A glutamate on one helix stands out in this site on a YlxR family protein from an unclassified Eggerthella. The starting nanobody meets it with a positive charge and a negative one side by side, next to a stretch of hydrophobic surface.

Target sequence: MEKRTKQRTCIECRKACQKGELIRIVRTPDGQVEYDPSGKANGRGAYLCSLACLEKALQTHKLDKALRMKVNEEDNERIAQEVMSAVLD

Starting nanobody: QVQLVESGGGLVQPGGSLRLSCAASGFTIGDYVMSWVRQAPGEGFEWVSSIFRDGWTIDGDSAKGRFTTSRDDAKNTLYLQMSNLQPEDTGVYYCATNNDKSFADLDLSWGQGTQVTVSS

The two are predicted to dock like this:
Amino acid sequence: MEKRTKQRTCIECRKACQKGELIRIVRTPDGQVEYDPSGKANGRGAYLCSLACLEKALQTHKLDKALRMKVNEEDNERIAQEVMSAVLD
Amino acid sequence: QVQLVESGGGLVQPGGSLRLSCAASGFTIGDYVMSWVRQAPGEGFEWVSSIFRDGWTIDGDSAKGRFTTSRDDAKNTLYLQMSNLQPEDTGVYYCATNNDKSFADLDLSWGQGTQVTVSS
Repeated sequence: MEKRTKQRTCIECRKACQKGELIRIVRTPDGQVEYDPSGKANGRGAYLCSLACLEKALQTHKLDKALRMKVNEEDNERIAQEVMSAVLD
Repeated sequence: QVQLVESGGGLVQPGGSLRLSCAASGFTIGDYVMSWVRQAPGEGFEWVSSIFRDGWTIDGDSAKGRFTTSRDDAKNTLYLQMSNLQPEDTGVYYCATNNDKSFADLDLSWGQGTQVTVSS
């Protein structure tokens, strides 16, 4: 018996949520950082439970630690753009 | 009760400028991510820009370099300063926010929208 509902912890608030309720940011094998709306992209993932948590994590550079890479301000802007565009879709 | 009221739209010539306003009541806009969204005739919605609670703004591709999003917390009002307007910017402009902190929910309120028309 294993859990079929995957849970992940938000890197900002530490709340455990079902994976489908979370924003996934991924470090791809090529070393790029991007928003992963599918949840299936290859690479190391970091999860955030809300826009408020995304905002604070970007401001405080928590993605750097979670993804083990430097995440610069151009990356932050692109991530936020990708997330906001997806909310309307 | 939550209410958003957009204003400031109008008819302008290409290259012109407009400032849109979104007056909010029933909640404090500084506690939420606030967004501008637009819809051209016969098309879907396009995200224009957002301002985060700390004042950080992000712009969609259509707004970069031309539009500035700001808010006045004392007046509980969101603004969109548009410059160098082109016919492609024609549409109805809405402000929007989420009802709670959930990622998937920008449905707190959409105002009635304000019409922007750019034509010679």

All the structures and outcomes here come from computer models, and none has been checked at the bench. Numbering runs sequentially along each chain, with no antibody scheme.

That glutamate is the target's E55, faced by R53 and D54 in the nanobody's CDR2 loop. Each mutant carries replacements in the nanobody and is compared with the reference, the best design up to that point.

## Mutant 1: CDR3 side chains

What happens with F to I at position 103 and L to W at position 106?

Result: Predicted binding is about the same, so the starting design remains the reference. I103 keeps the target's I23 but loses V87, while W106 holds V87 and adds L51. The hydrophobic gain and loss may cancel.

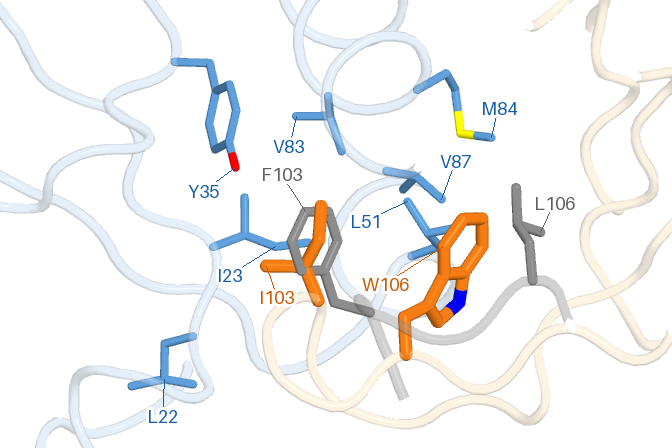
Positions 103 (F to I) and 106 (L to W) near target I23, L51 and V87, with old side chains gray, new ones orange and target residues blue. Here and below, any dashes link polar atoms that lie close in one sampled model; the text counts only contacts that most of the models share.

## Mutant 2: Proline in CDR2

What about R to P at position 53, with D to E at position 100?

Result: This mutant is predicted to bind more tightly, and both replacements are kept. Proline gives up arginine's salt bridge to target E55 and its hydrogen bond to target A52. Position 100 has no steady contact either way. Elsewhere, the nanobody's V33 gains the target's L51 and M84, and its S50 gains M84, so better hydrophobic seating may outweigh the lost bonds.

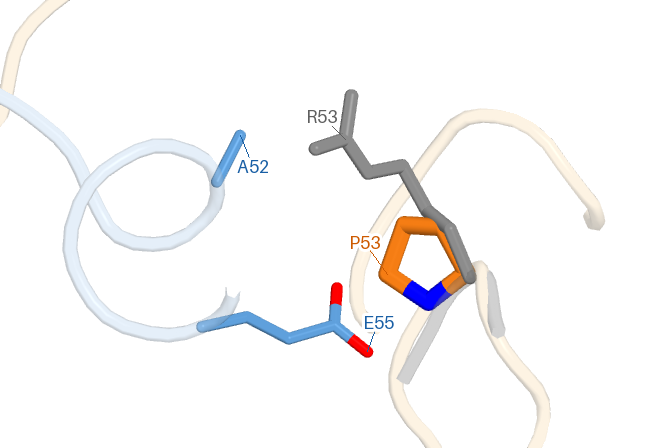
R to P at position 53, beside target A52 and E55.

## Mutant 3: Two asparagines

How does the new reference take D to N at position 54 and S to N at position 102?

Result: The pair is expected to enhance affinity and is carried forward. D54 puts a negative charge close to target E55, whereas neutral N54 hydrogen-bonds to it and keeps the backbone bond. Relief from repulsion is the likely explanation, although N102, which brushes target K15, C49 and S50, could contribute.

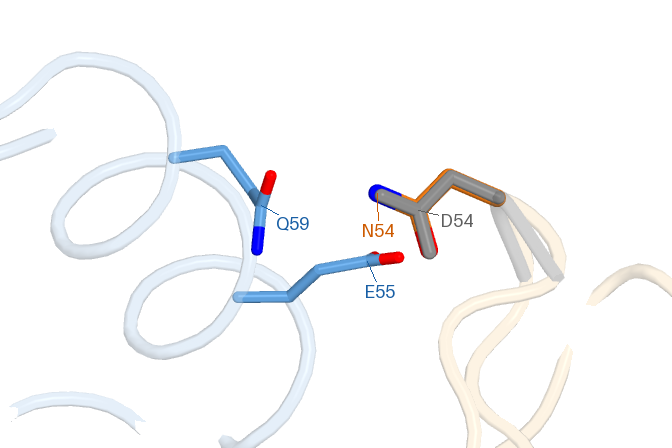
D to N at position 54, with target E55 and Q59.

## Mutant 4: Arginine and tryptophan

What follows from N to R at position 54, D to N at position 105 and L to W at position 108?

Result: The mutant comes out ahead in the prediction and becomes the reference. In CDR3, L108 reaches only target L88, but the broad tryptophan ring also covers L51, M84 and V87. R54 hydrogen-bonds to target Q59, though it sits near the like charge of K56. The backbones of nanobody G55 and W56 now bond to target E55, while position 105 still has no steady contact. Both loops gain, so the credit cannot be assigned.

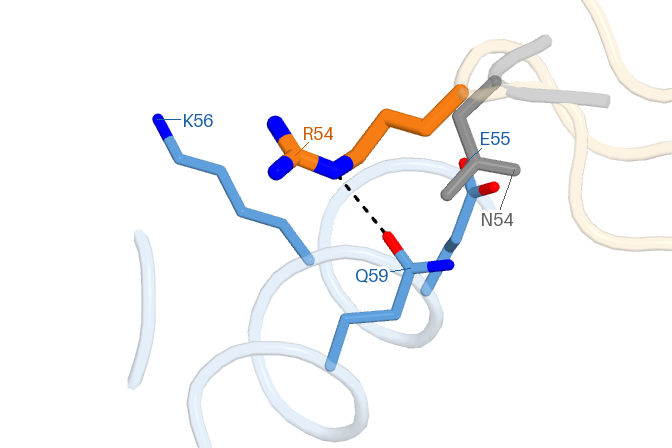
N to R at position 54, among target E55, K56 and Q59.

## Mutant 5: Trimming CDR2

What do Y to H at position 32, W to L at position 56 and I to V at position 58 do?

Result: This is expected to be a stronger binder, and all three enter the reference. L56 sheds tryptophan's contacts with target L58, N76, E77 and A80 but keeps E55. V58 retains target A80 and Q81 while losing E77, and position 32 has no steady contact. Framework residues D61 and K64 take over from nanobody D59 in hydrogen-bonding to Q81. Smaller side chains may let the framework settle against that helix.

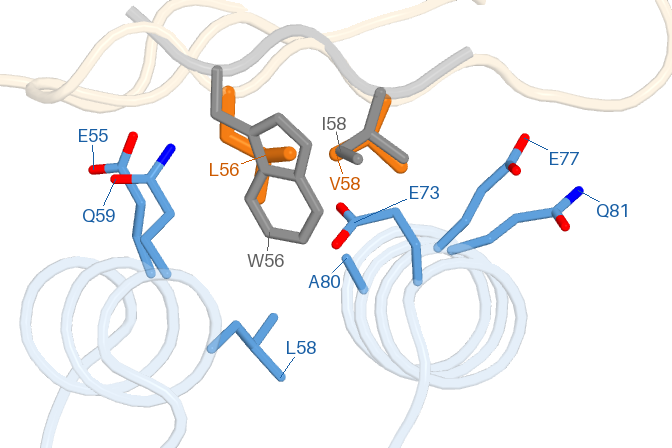
W to L at position 56 and I to V at position 58, facing target E55, E77, A80 and Q81.

## Mutant 6: CDR1 and CDR2

What if we combine S to G at position 35, P to R at position 53 and L to I at position 56?

Result: It is predicted to bind far worse. G35 loses serine's light touch on target M84 and L88. R53 reaches target A52 without regaining its salt bridge, and I56 makes the same contacts as leucine. Target L51 trades nanobody L106 and W108 for F103, suggesting a less favorable seating of CDR3.

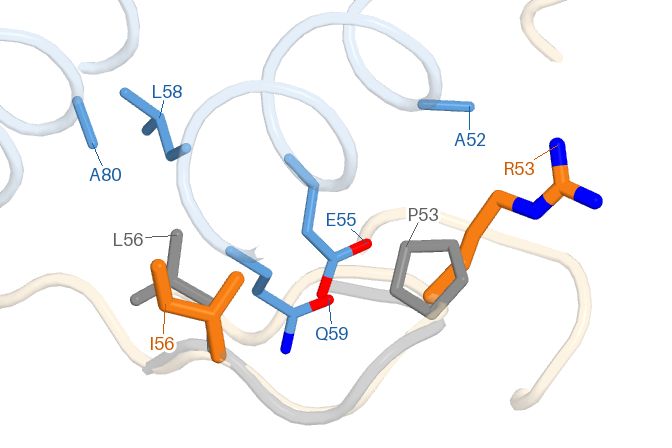
L to I at position 56 and P to R at position 53, near target A52 and E55.

## Mutant 7: Polar residues in CDR2

How do S to R at position 50 and F to S at position 52 fare?

Result: The mutant falls far behind in the prediction, with no reliable placement on the target. In the reference, F52 lies against target L51, E55 and M84, and the nanobody's S50 just grazes M84 and L88. Losing the ring and pushing a long, charged group toward hydrophobic surface could each be costly.

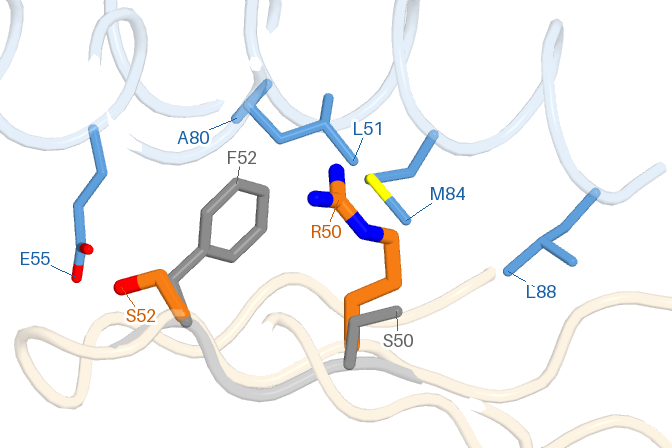
S to R at position 50 and F to S at position 52, overlaid on the reference pose near target L51, E55, M84 and L88.

## Mutant 8: Valine, alanine and tyrosine

What comes of S to V at position 50, F to A at position 52 and F to Y at position 103?

Result: These are expected to reduce affinity sharply. V50 presses against target M84 and L88, but A52 loses L51 and M84. Y103 gains a hydrogen bond to target Y35 while losing L22 and the backbone bond to C49. Framework V37 and W47 also part from target L88 and M84, respectively.

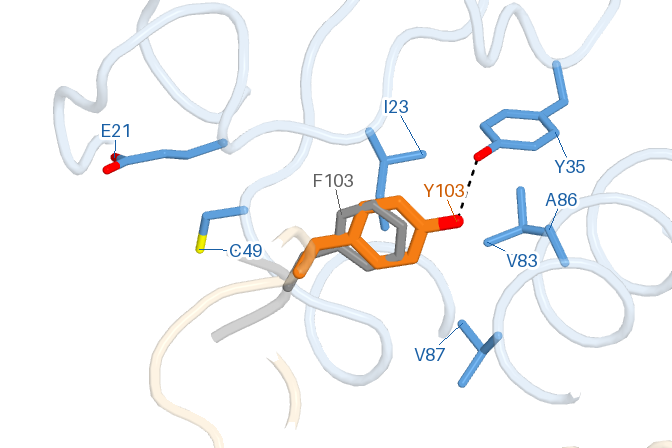
F to Y at position 103, around target I23, Y35, C49 and V87.

## Mutant 9: Branched side chains

What about S to T at position 50 and F to I at position 52?

Result: Binding is predicted to be much weaker, and the modelled complex is too uncertain to read contacts from. Isoleucine is hydrophobic but may not substitute for a flat ring across target L51 and M84. Threonine's added methyl group could also matter.

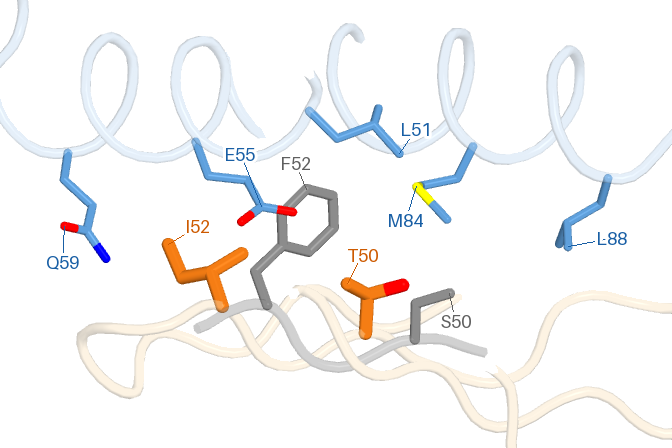
F to I at position 52 and S to T at position 50, near target L51, E55, M84 and L88.

## Mutant 10: Shifting charges

What is the effect of S to R at position 50 with D to V at position 59?

Result: The mutant is predicted to bind far worse. Position 59 only skims target Q81 in either form. R50 leans on target M84, while framework V37 loses L88 and W47 loses M84 and S85. With F52 intact, this suggests that bulk at position 50 pries the framework off the helix.

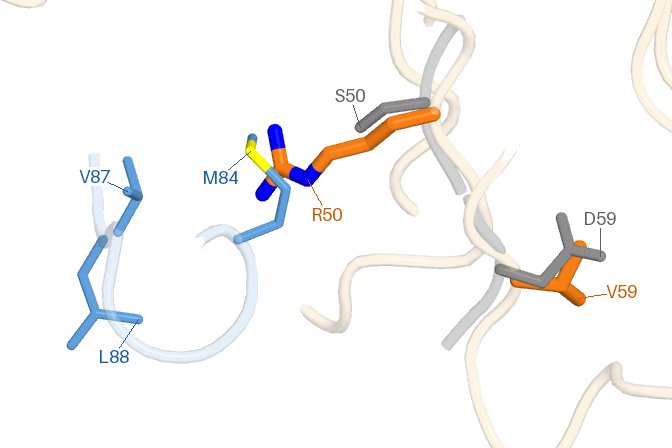
S to R at position 50 and D to V at position 59, with target M84, V87 and L88.

## Mutant 11: Glycine and isoleucine

What happens with R to G at position 54 and V to I at position 58?

Result: Expected affinity hardly moves, and the reference stands. Glycine drops the hydrogen bond to target Q59, along with the charge near K56, but keeps the backbone bond to E55. I58 adds target E77. The arginine side chain looks dispensable, unless isoleucine is compensating.

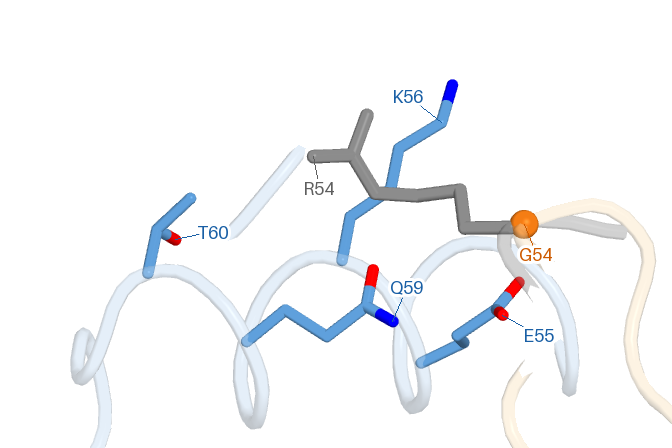
R to G at position 54, beside target E55, K56 and Q59.

## Mutant 12: Moving an aromatic ring

How does the design respond to F to D at position 52, G to W at position 55 and A to S at position 104?

Result: It is expected to be a much weaker binder, and no dependable pose emerges. Aspartate puts a negative charge where F52 meets target L51, M84 and the acidic E55. Tryptophan may crowd the turn where G55 bonds to E55. Serine replaces an alanine that rests on target E21.

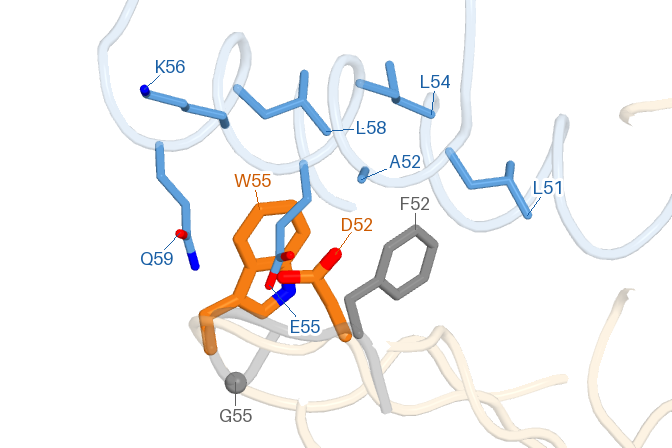
F to D at position 52 and G to W at position 55, overlaid on the reference pose near target L51, E55 and Q59.

## Mutant 13: Two tyrosines

What do S to Y at position 50 and F to Y at position 103 bring?

Result: The mutant comes out far behind in the prediction. Y50 hydrogen-bonds to the backbone of target M84, and Y103 bonds to Y35 while losing V87. Yet framework V37 and W47 lose the same contacts as in mutant 10, again pointing to crowding at position 50.

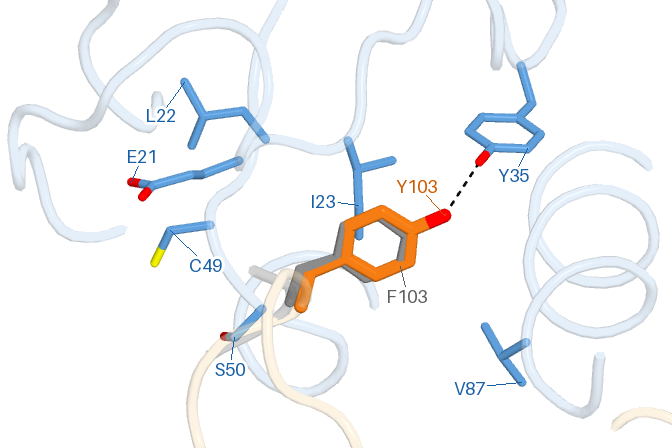
F to Y at position 103, among target L22, I23, Y35, C49 and V87.

## Mutant 14: Tyrosine, lysine and proline

What about S to Y at position 35, R to K at position 54 and V to P at position 58?

Result: It is predicted to bind more weakly. Y35 reaches target M84 and V87, K54 loses the bond to Q59, and P58 swaps Q81 for M84. In CDR3, L106 loses target L51 and V87, perhaps displaced by the new tyrosine.

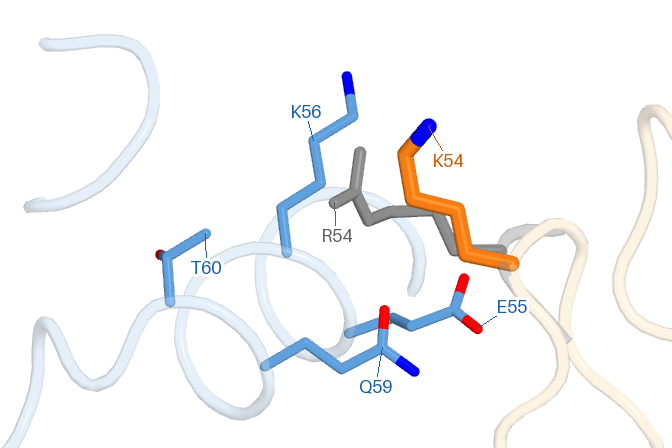
R to K at position 54, with target E55, K56 and Q59.

## Mutant 15: Aliphatic replacements

How do F to L at position 52, L to I at position 106 and W to I at position 108 work together?

Result: They are expected to reduce affinity. All three positions lose target L51, L52 and I108 also lose M84, and I108 only grazes L88. These side chains are still hydrophobic, so the likely problem is reach and shape.

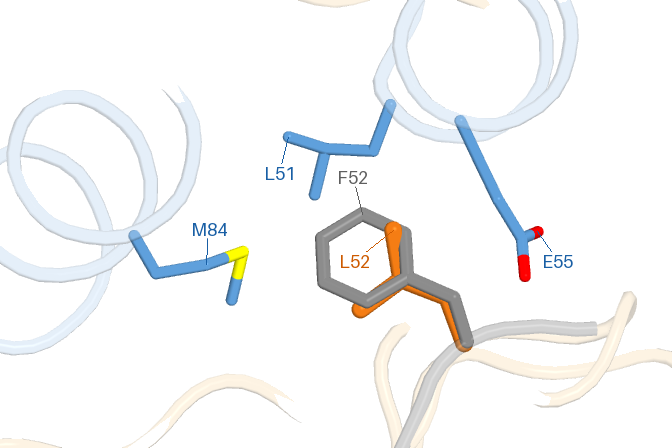
F to L at position 52, facing target L51, E55 and M84.

## Mutant 16: A ring and a glycine

What follows from P to Y at position 53 and A to G at position 104?

Result: The prediction is essentially level, so neither is kept. Y53 adds contact with target L51 and A52 and a backbone bond to E55. G104 exchanges side-chain contact with target E21 for a backbone hydrogen bond. The contacts do not explain why nothing is gained.

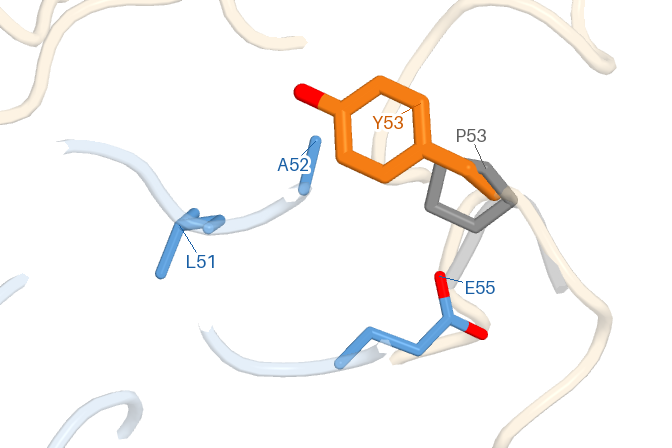
P to Y at position 53, near target L51, A52 and E55.

## Mutant 17: Edits across the loops

What happens with V to L at position 33, G to P at position 55 and A to T at position 104?

Result: This mutant is predicted to bind far more weakly. L33 adds target M84 to L51, and T104 stays on E21. Proline, having no backbone NH, loses glycine's hydrogen bond to target E55, and neighboring L56 loses its bond too. A disrupted CDR2 turn is the plausible cause.

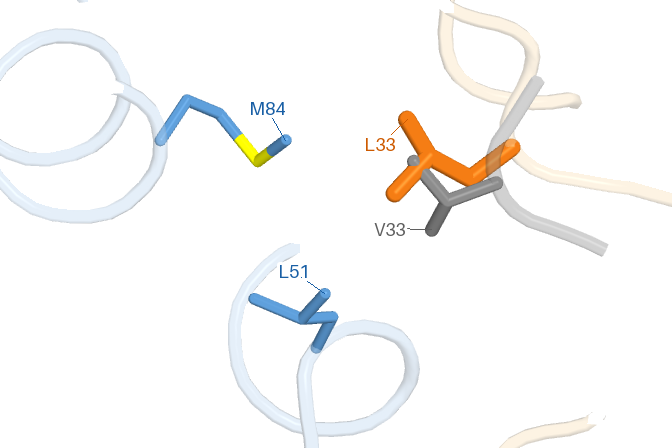
V to L at position 33, beside target L51 and M84.

## What this target wants

The best design is mutant 5, predicted to bind far better than the start. It carries H32, P53, R54, L56, V58, E100, N102, N105 and W108.

Final sequence: QVQLVESGGGLVQPGGSLRLSCAASGFTIGDHVMSWVRQAPGEGFEWVSSIFPRGLTVDGDSAKGRFTTSRDDAKNTLYLQMSNLQPEDTGVYYCATNNEKNFANLDWSWGQGTQVTVSS

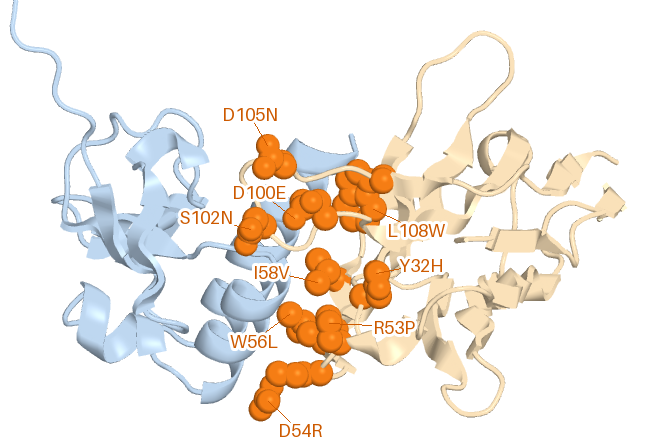
The final complex, with the target pale blue, the nanobody pale orange and side chains that differ from the start as orange spheres.

Since replacements come in groups, these lessons are inferences. The predictions favor broad hydrophobic cover of the target's L51, M84, V87 and L88, supplied by nanobody F52, L106 and W108 with framework V37 and W47. Every mutant that replaces F52 falls behind. Nanobody F103 extends the cover to target L22 and I23.

Target E55 appears best served by backbone hydrogen bonds from nanobody positions 54 to 56, with glycine at 55 and no negative charge at 54. A salt bridge from position 53 seems unnecessary. Modest aliphatic side chains at 56 and 58 accompany hydrogen bonds from framework D61 and K64 to target Q81.

The models favor keeping the small serine at nanobody position 50, since every mutant with something larger there falls far behind. Avoid added bulk that wins a local contact while lifting the framework or CDR3 off the hydrophobic surface.